# Reading a nanobody interface on tubulin-specific chaperone A

The target is tubulin-specific chaperone A from the budding yeasts (Saccharomycetales), and the binder is a nanobody. All structures and binding outcomes here are computational estimates, and none has been measured.

Target sequence: MPPSTLEIKVNAIKRLTKERGIYAQEVKDQQAQVQALKDQDADVYEIKKQEEVLEEGQRMIPELEDKIATHRQALKEYLETYSGDEDVTEAKELVA

Starting nanobody: QVQLQESGGGTVQPGGSLKLSCSAAPEVDLRRFNLGWFRQAPGQEREFVAGISAIGGETYYADSVKGRFTISRDNAMNAVYLQMNSVKAEDTAVYYCAAMTLFKREFTPSEMLYWGQGTQVTVSS

Predicted complex (target, then binder):
């Protein structure tokens, strides 16, 4: 069975939220890695490369948060007119 | 629900060419990921084929496909491709598109966050 519109919206939010959590942890791990390289007096080029990765990852966090907010708002609006027979409990929790 | 979807698989003669494509669900923006192609023949583990980094677009290839396969990405189309040239019988496998966060440095199956469903490539005369 193909997923319903409700399932698609709920799963998109869950997927984005999981991705944000992974990115947040990996930003912390990358910060520690950059610091370890500096403490070891590693090659300046290598440090600069790893700082570039860190900065790009840090920039992506607010972009992910904006996407999550947009998807949550879309789900909230979808629920306002929902008249089907699917269980909406999880969807309502996501937008609470 | 499929986060990544491969297409373009099929049967090809030895020495021939085939192009695989991978597209992502709208919420999965491939710009956030290092992208790879893996393959699995029956009874084998998934093995790395090719990868392309999110930052800088650097490409990486398994020795067995170097010079024959080319990975590319199109951020506007939210897609990644594998151009397979000079194919051999040993290239017969299910090919999977996969994505890992830009922080991951090794293209290994355990590092992948998203996988496609796979597309069959069969090299036969």
């Amino acid at each position: 069975m193909p997923p319903s519109t409700l399932e698609i919206k709920v799963n998109a939010i869950k997927r984005l939220t999981k991705e944000r959590g992974i990115y947040a942890q990996e930003v912390k791990d990358q910060q520690a890695q950059v610091q370890a390289l500096k403490d070891q007096d590693a090659d300046v080029y290598e440090i600069k490369k790893q700082e570039e990765v860190l900065e790009e990852g840090q920039r992506m966090i607010p972009e992910l948060e904006d996407k999550i907010a947009t998807h949550r708002q879309a789900l909230k609006e979808y629920l306002e007119t929902y008249s089907g027979d699917e269980d909406v409990t999880e969807a309502k929790e996501l937008v609470a | 629900q499929v986060q990544l979807q491969e297409s373009g698989g099929g049967t090809v003669q030895p020495g021939g060419s085939l192009k695989l494509s991978c597209s992502a669900a709208p919420e999965v923006d491939l710009r956030r990921f290092n992208l790879g192609w893996f393959r699995q023949a029956p009874g084998q583990e998934r093995e790395f084929v090719a990868g392309i980094s999110a930052i800088g677009g650097e490409t990486y290839y398994a020795d067995s496909v170097k010079g024959r396969f080319t990975i590319s990405r199109d951020n506007a189309m939210n897609a990644v491709y594998l151009q397979m040239n000079s194919v051999k019988a040993e290239d017969t496998a299910v090919y999977y598109c996969a994505a890992m966060t830009l922080f991951k440095r090794e293209f290994t199956p355990s590092e992948m966050l998203y996988w496609g469903q796979g597309t069959q490539v069969t090299v036969s005369s």

Numbering is sequential along each chain, not by an antibody scheme.

The starting design lies against a helical surface. In CDR3, Thr101, Leu102 and Phe103 gather around the target's Tyr23, while Lys104 pairs with the target's Glu26. In CDR1, Glu27 and Arg32 form salt bridges to the target's Arg15 and Glu19, respectively. Ile55 of CDR2 rests on the target's Val53 and Glu56.

Each step mutates the parent sequence, meaning the best design so far, and is compared with it.

## Step 1: F33K

The predicted affinity of F33K comes out behind the parent's. Phe33 in CDR1 packs against the target's Glu19. Lysine might seem a natural partner for that acid, but the variant cannot be placed reliably, suggesting that a nonpolar residue suits this spot better.

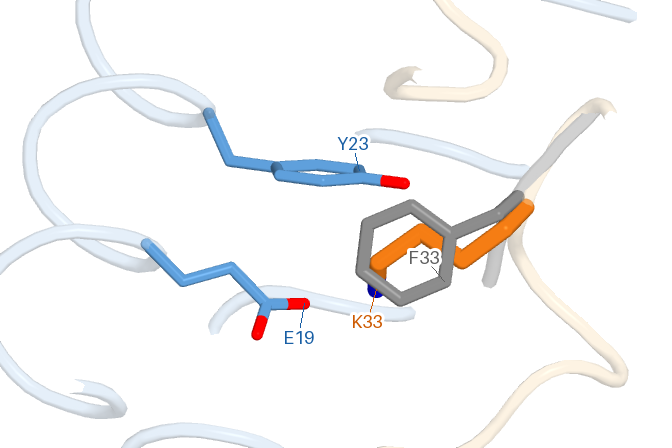
F33K laid onto the parent's pose near target Glu19 and Tyr23, with the old side chain gray, the new one orange and target residues blue. Throughout, dashed lines are the polar contacts of just the one model drawn; only those that persist from model to model count as bonds in the text.

## Step 2: T101R

T101R is predicted to lose affinity. Thr101 tucks against the target's Tyr23 and Glu26, hydrogen-bonding to the latter. Arginine leaves the pose uncertain and is probably too long, despite its complementary charge.

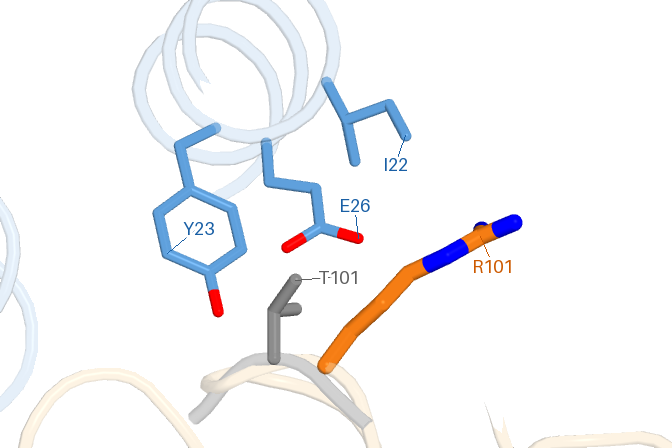
T101R beside target Ile22, Tyr23 and Glu26.

## Step 3: F33P

F33P should bind about as well as the parent, which stays. Proline gives up the packing on the target's Glu19 and only grazes its Tyr23. The binder also loses Arg32's backbone hydrogen bond and Tyr114's packing on the target's Arg15. The aromatic ring thus seems dispensable.

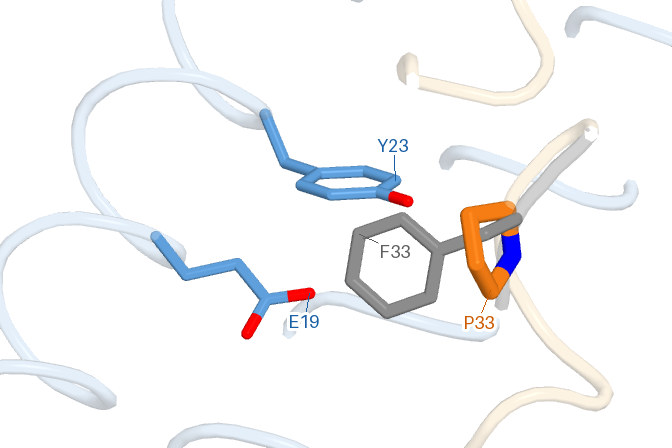
F33P beside target Glu19 and Tyr23.

## Step 4: E27V/I55L

For E27V/I55L, the forecast is weaker binding. Valine cannot keep Glu27's salt bridge to the target's Arg15, and leucine reshapes the side chain resting on the target's Val53 and Glu56. No dependable pose emerges, and either mutation could be responsible.

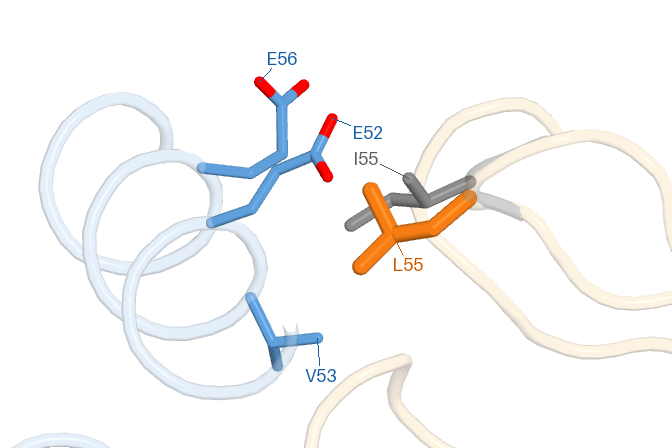
I55L laid onto the parent's pose near target Glu52, Val53 and Glu56.

## Step 5: T101V

T101V is expected to leave the complex about as strong, so it is not kept. Valine loses the hydrogen bond to the target's Glu26 but packs on its Ile22 and Tyr23, and the binder's Leu102 gains a backbone hydrogen bond to Tyr23. Compact shape may matter more than the hydroxyl.

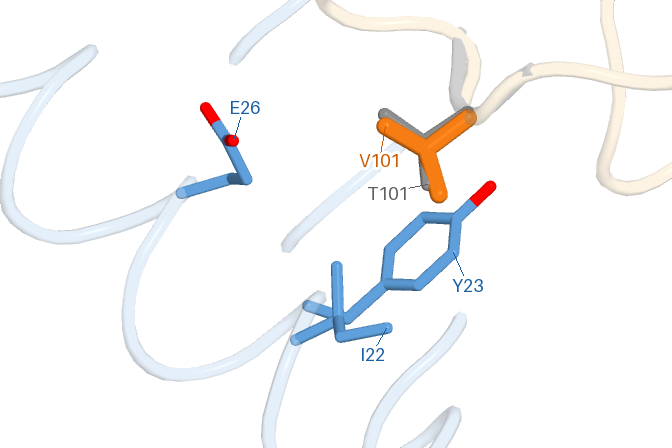
T101V beside target Ile22, Tyr23 and Glu26.

## Step 6: T101Y

In computed affinity, T101Y trails the parent. Tyrosine offers a hydroxyl, as threonine does to the target's Glu26, but on a bulky ring, and the model finds no trustworthy placement. As with arginine, crowding is a plausible cause.

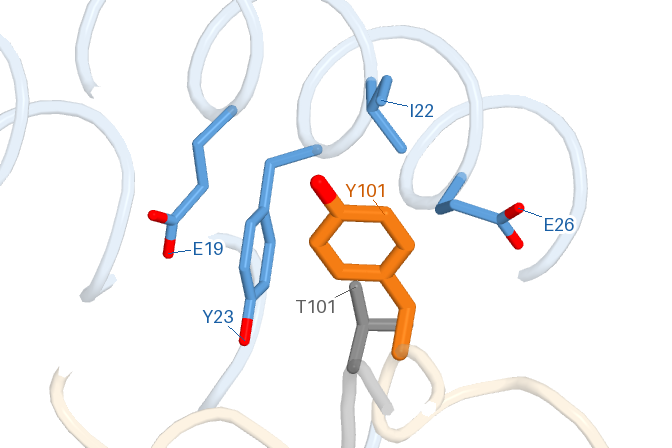
T101Y among target Glu19, Ile22, Tyr23 and Glu26.

## Step 7: E27Y

E27Y is predicted to retain the parent's affinity and is set aside. Glu27 pairs with the target's Arg15 and packs on its Ala12 and Leu16, whereas tyrosine makes no lasting contact. The binder sits differently, however, so the tie says little about the original pose.

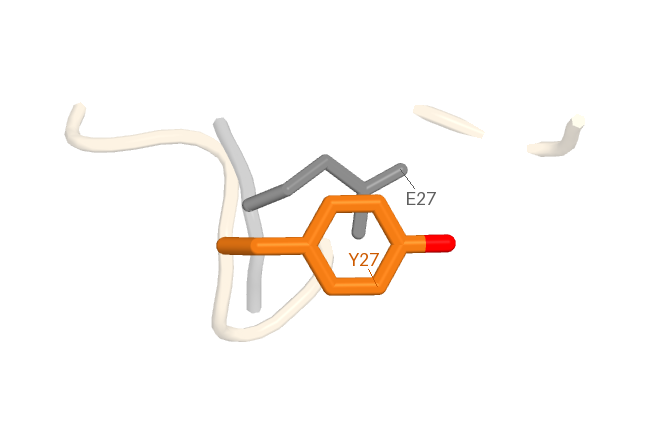
E27Y with the parent laid onto the new pose and no target residue close enough to draw.

## Step 8: R31G/L102N

R31G/L102N should bind far less tightly, and its pose is unresolved. Arg31 only brushes the target's Met60, while Leu102 covers its Tyr23, Val53, Glu56 and Met60. A polar amide on that largely greasy patch is a likely cost, although glycine could also loosen CDR1.

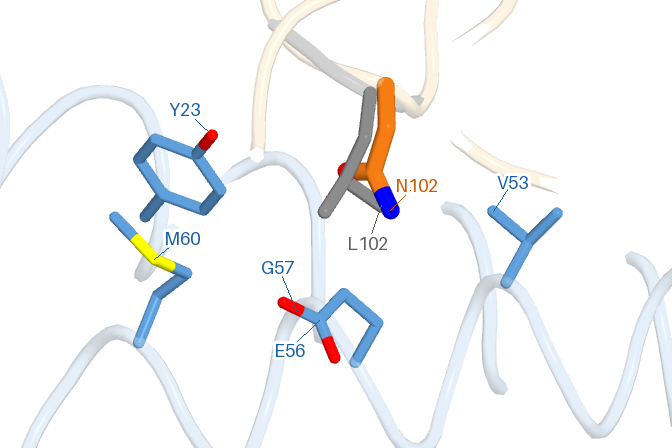
L102N among target Tyr23, Val53, Glu56, Gly57 and Met60.

## Step 9: R32E/F103W

The outlook for R32E/F103W is much worse binding, with no credible pose. Glutamate replaces the arginine paired with the target's Glu19, inviting repulsion. Tryptophan enlarges a ring already nestled among the target's Tyr23, Glu26, Val27, Gln30, Val53 and Gly57. The two effects cannot be separated.

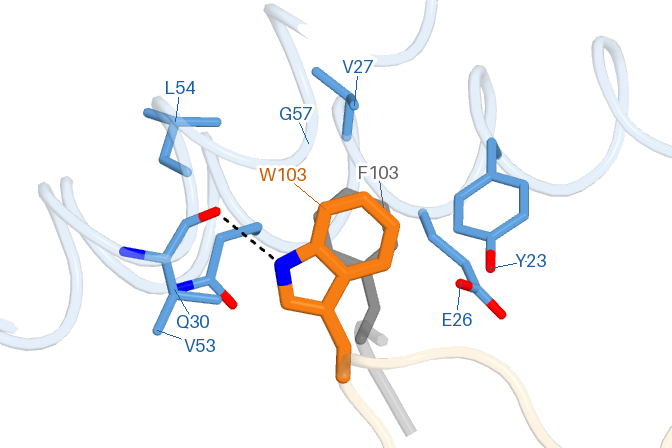
F103W among target Tyr23, Glu26, Val27, Gln30, Val53, Leu54 and Gly57.

## Step 10: F107W

F107W is expected to strengthen the complex, and it becomes the parent sequence. Neither ring at this CDR3 position touches the target consistently, so contacts do not explain the gain. An effect on loop shape is one possibility.

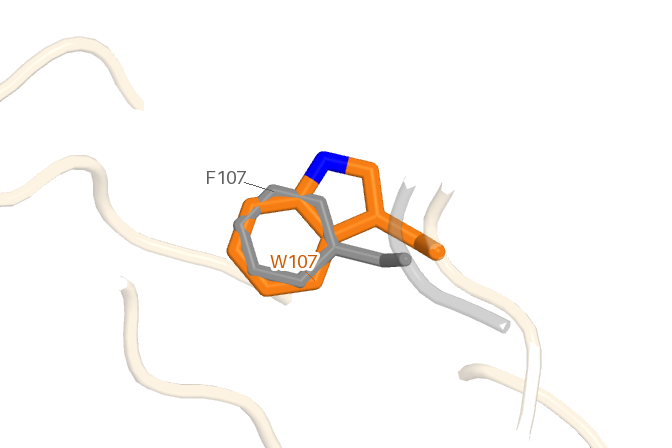
F107W, with no target residue close enough to draw.

## Step 11: E27W/L102F

The modelled affinity of E27W/L102F falls short of the new parent's. Trp27 still packs on the target's Ala12 and Leu16 but forfeits the salt bridge. Phe102 covers more of the target than leucine, adding Val53, Gly57, Met60 and a backbone hydrogen bond to Tyr23. Meanwhile, the binder's Arg105 loses hydrogen bonds to the target's Gln30 and Gln50. Extra packing at one site does not guarantee a better whole.

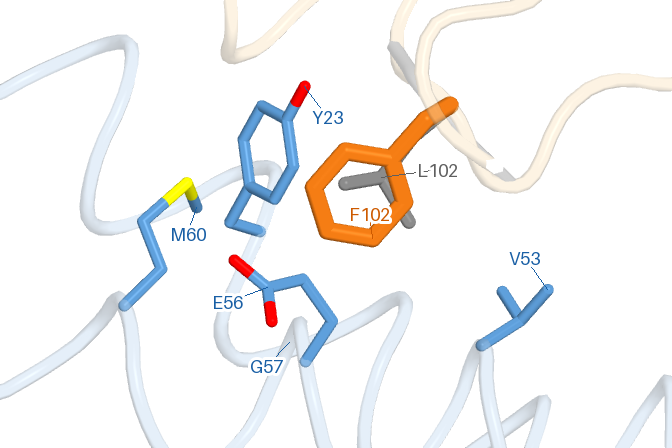
L102F among target Tyr23, Val53, Glu56, Gly57 and Met60.

## Step 12: I55K

I55K is predicted to give up affinity. Isoleucine packs on the target's Glu52, Val53 and Glu56. Lysine abandons that packing and ends up near the target's Arg59, where repulsion probably adds to the cost. The binder's Gln1 also loses its hold on the target's Asn11.

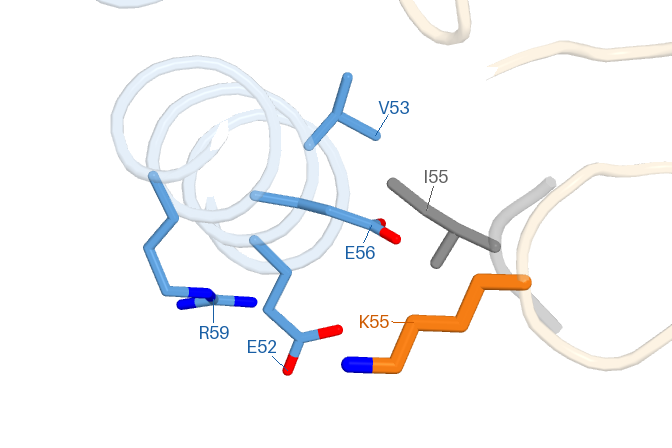
I55K near target Glu52, Val53, Glu56 and Arg59.

## Step 13: E27Q/F33T

E27Q/F33T should bind much more weakly and yields no reliable placement. Glutamine removes the charge facing the target's Arg15, and threonine puts a small polar group where phenylalanine lay against the target's Glu19. Either or both may be to blame.

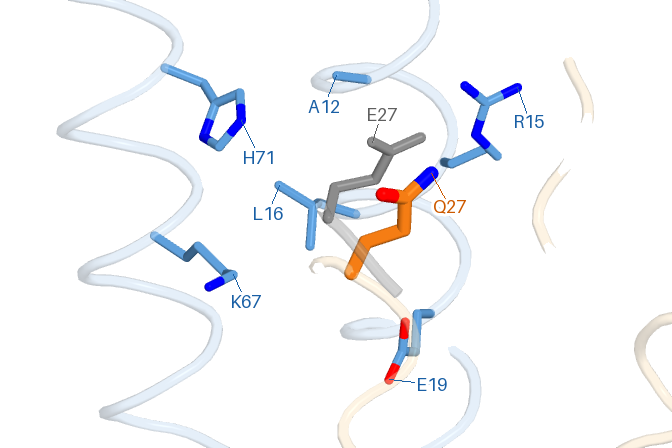
E27Q laid onto the parent's pose near target Ala12, Arg15, Leu16, Glu19, Lys67 and His71.

## Step 14: R32M/R105Q

For R32M/R105Q, the prediction is better binding, and both mutations carry forward. Met32 loses the salt bridge to the target's Glu19 but keeps the backbone hydrogen bond to its Tyr23 and packing on its Met60. The binder's Tyr114 now packs on Glu19. Of Arg105's hydrogen bonds to the target's Gln30, Gln33 and Gln50, glutamine retains only the last. Methionine may suit its greasy surroundings better, but neither mutation can be credited alone.

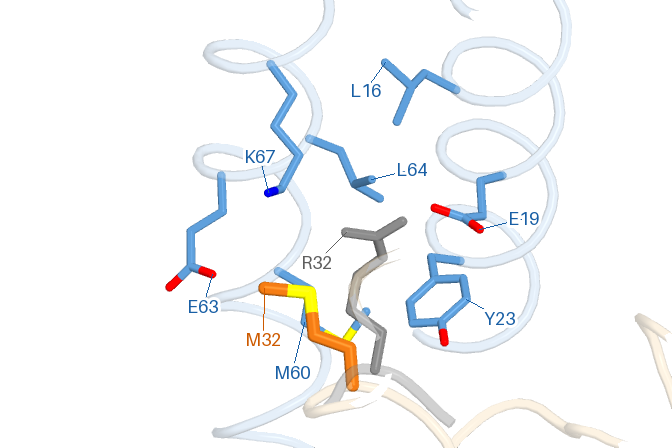
R32M among target Leu16, Glu19, Tyr23, Met60, Glu63, Leu64 and Lys67.

## Step 15: E106R

E106R is expected to make little difference and is dropped. This CDR3 position has no steady target contact with either residue, which may be why reversing its charge is tolerated.

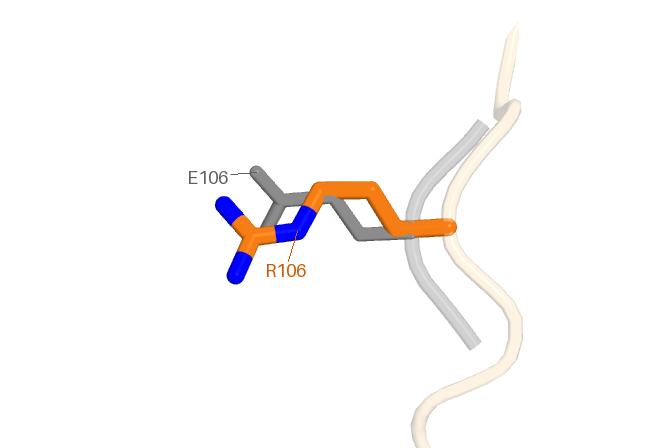
E106R, with no target residue close enough to draw.

## Step 16: I55V

I55V comes out ahead in predicted affinity and joins the parent sequence. In this parent, isoleucine packs on the target's Val53 and Glu56; valine keeps both and adds Glu52. The shorter branched side chain may let CDR2 settle more snugly against the helix.

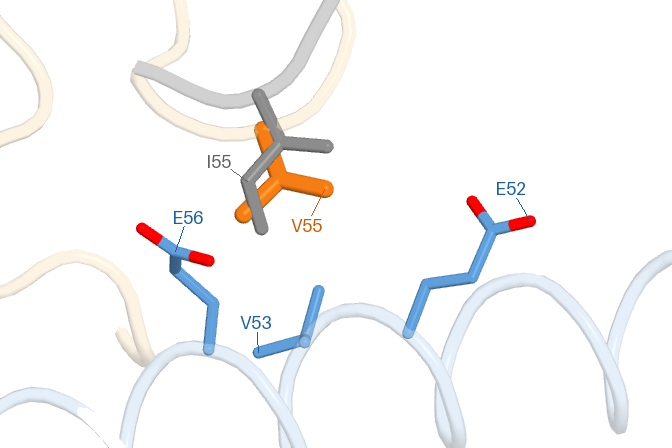
I55V against target Glu52, Val53 and Glu56.

## Step 17: F33Y

F33Y is predicted to lose affinity. Phe33 now only skims the target's Glu19 and Tyr23, and tyrosine adds a hydrogen bond to Glu19. That bond may not repay the cost of stripping water from the polar groups, consistent with a nonpolar preference here.

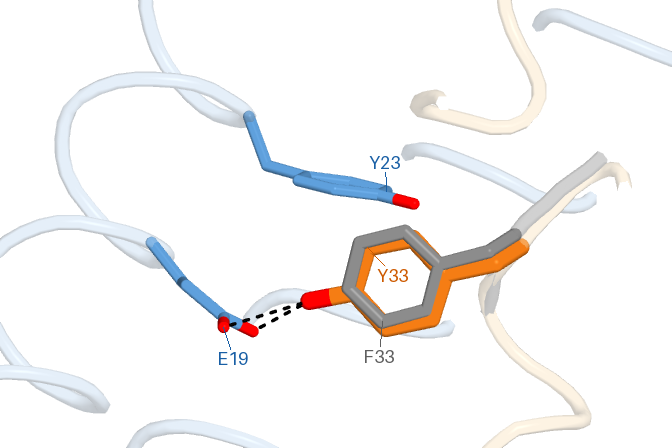
F33Y beside target Glu19 and Tyr23.

## Step 18: V28F/L30I

V28F/L30I should bind about as tightly as the parent, which is retained. In CDR1, position 28 still only grazes the target's Arg15, and position 30 makes no steady contact. The binder's Gln1 gains packing on the target's Ile8, while Glu27 loses its salt bridge and packing, suggesting that those contacts are not indispensable.

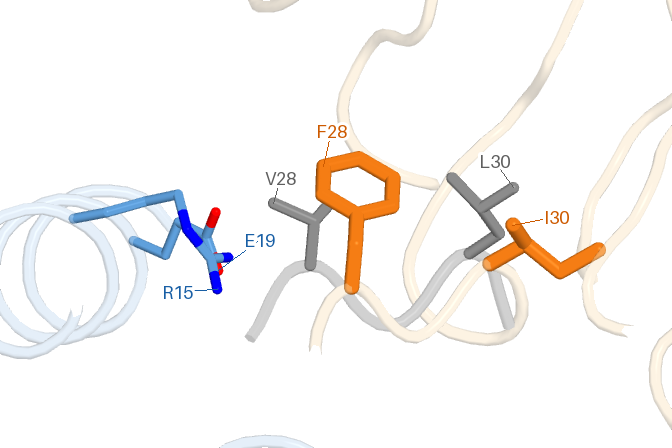
V28F/L30I near target Arg15 and Glu19.

## Step 19: E58M/T101V

E58M/T101V is expected to weaken the complex greatly, and its pose is uncertain. Methionine removes the salt bridge from Glu58 in CDR2 to the target's Lys49, and valine removes the hydrogen bond to the target's Glu26. T101V alone was neutral on an earlier parent, which points toward E58M without proving it.

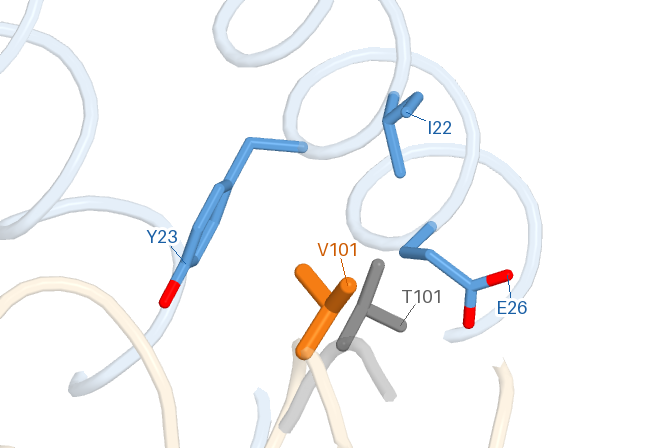
T101V beside target Ile22, Tyr23 and Glu26.

## The resulting design

The best design is the one from step 16, carrying R32M/I55V/R105Q/F107W. It is predicted to bind far better than the start, with a confidently modelled interface.

Final nanobody: QVQLQESGGGTVQPGGSLKLSCSAAPEVDLRMFNLGWFRQAPGQEREFVAGISAVGGETYYADSVKGRFTISRDNAMNAVYLQMNSVKAEDTAVYYCAAMTLFKQEWTPSEMLYWGQGTQVTVSS

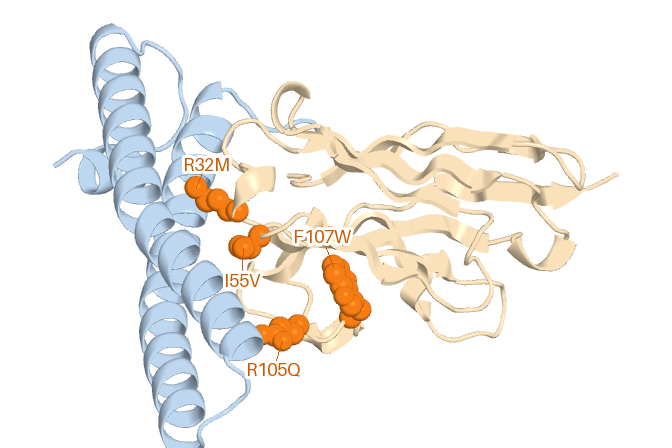
The final complex, with the target pale blue, the binder pale orange and the side chains that differ from the start as orange spheres.

## What this target wants from a binder

The predictions favor a largely nonpolar core around the target's Tyr23, Val53, Gly57 and Met60, supplied by the binder's Met32, Leu102 and Phe103. Met32 and Leu102 also hydrogen-bond to Tyr23 through their backbones. Beside them, compact branched residues fare best: threonine or valine at binder position 101, and valine at 55. Position 33 leans nonpolar, and tryptophan is favored at 107 for reasons the contacts do not reveal.

Around this core, the binder's Glu27, Asp29, Glu58 and Lys104 pair with the target's Arg15, Lys67, Lys49 and Glu26, respectively. The binder's Tyr114 and Gln105 hydrogen-bond to the target's Glu19 and Gln50. These are sensible to keep, though their individual worth is unsettled.

The predictions disfavor bulk at binder position 101, lysine at 33 or 55, and tyrosine at 33. Replacing Leu102 or Phe103 also looks risky, though both were changed only alongside other mutations. Above all, a nearby target acid is not reason enough to add a positive charge or a hydrogen-bond donor, because fit appears to matter more on this surface.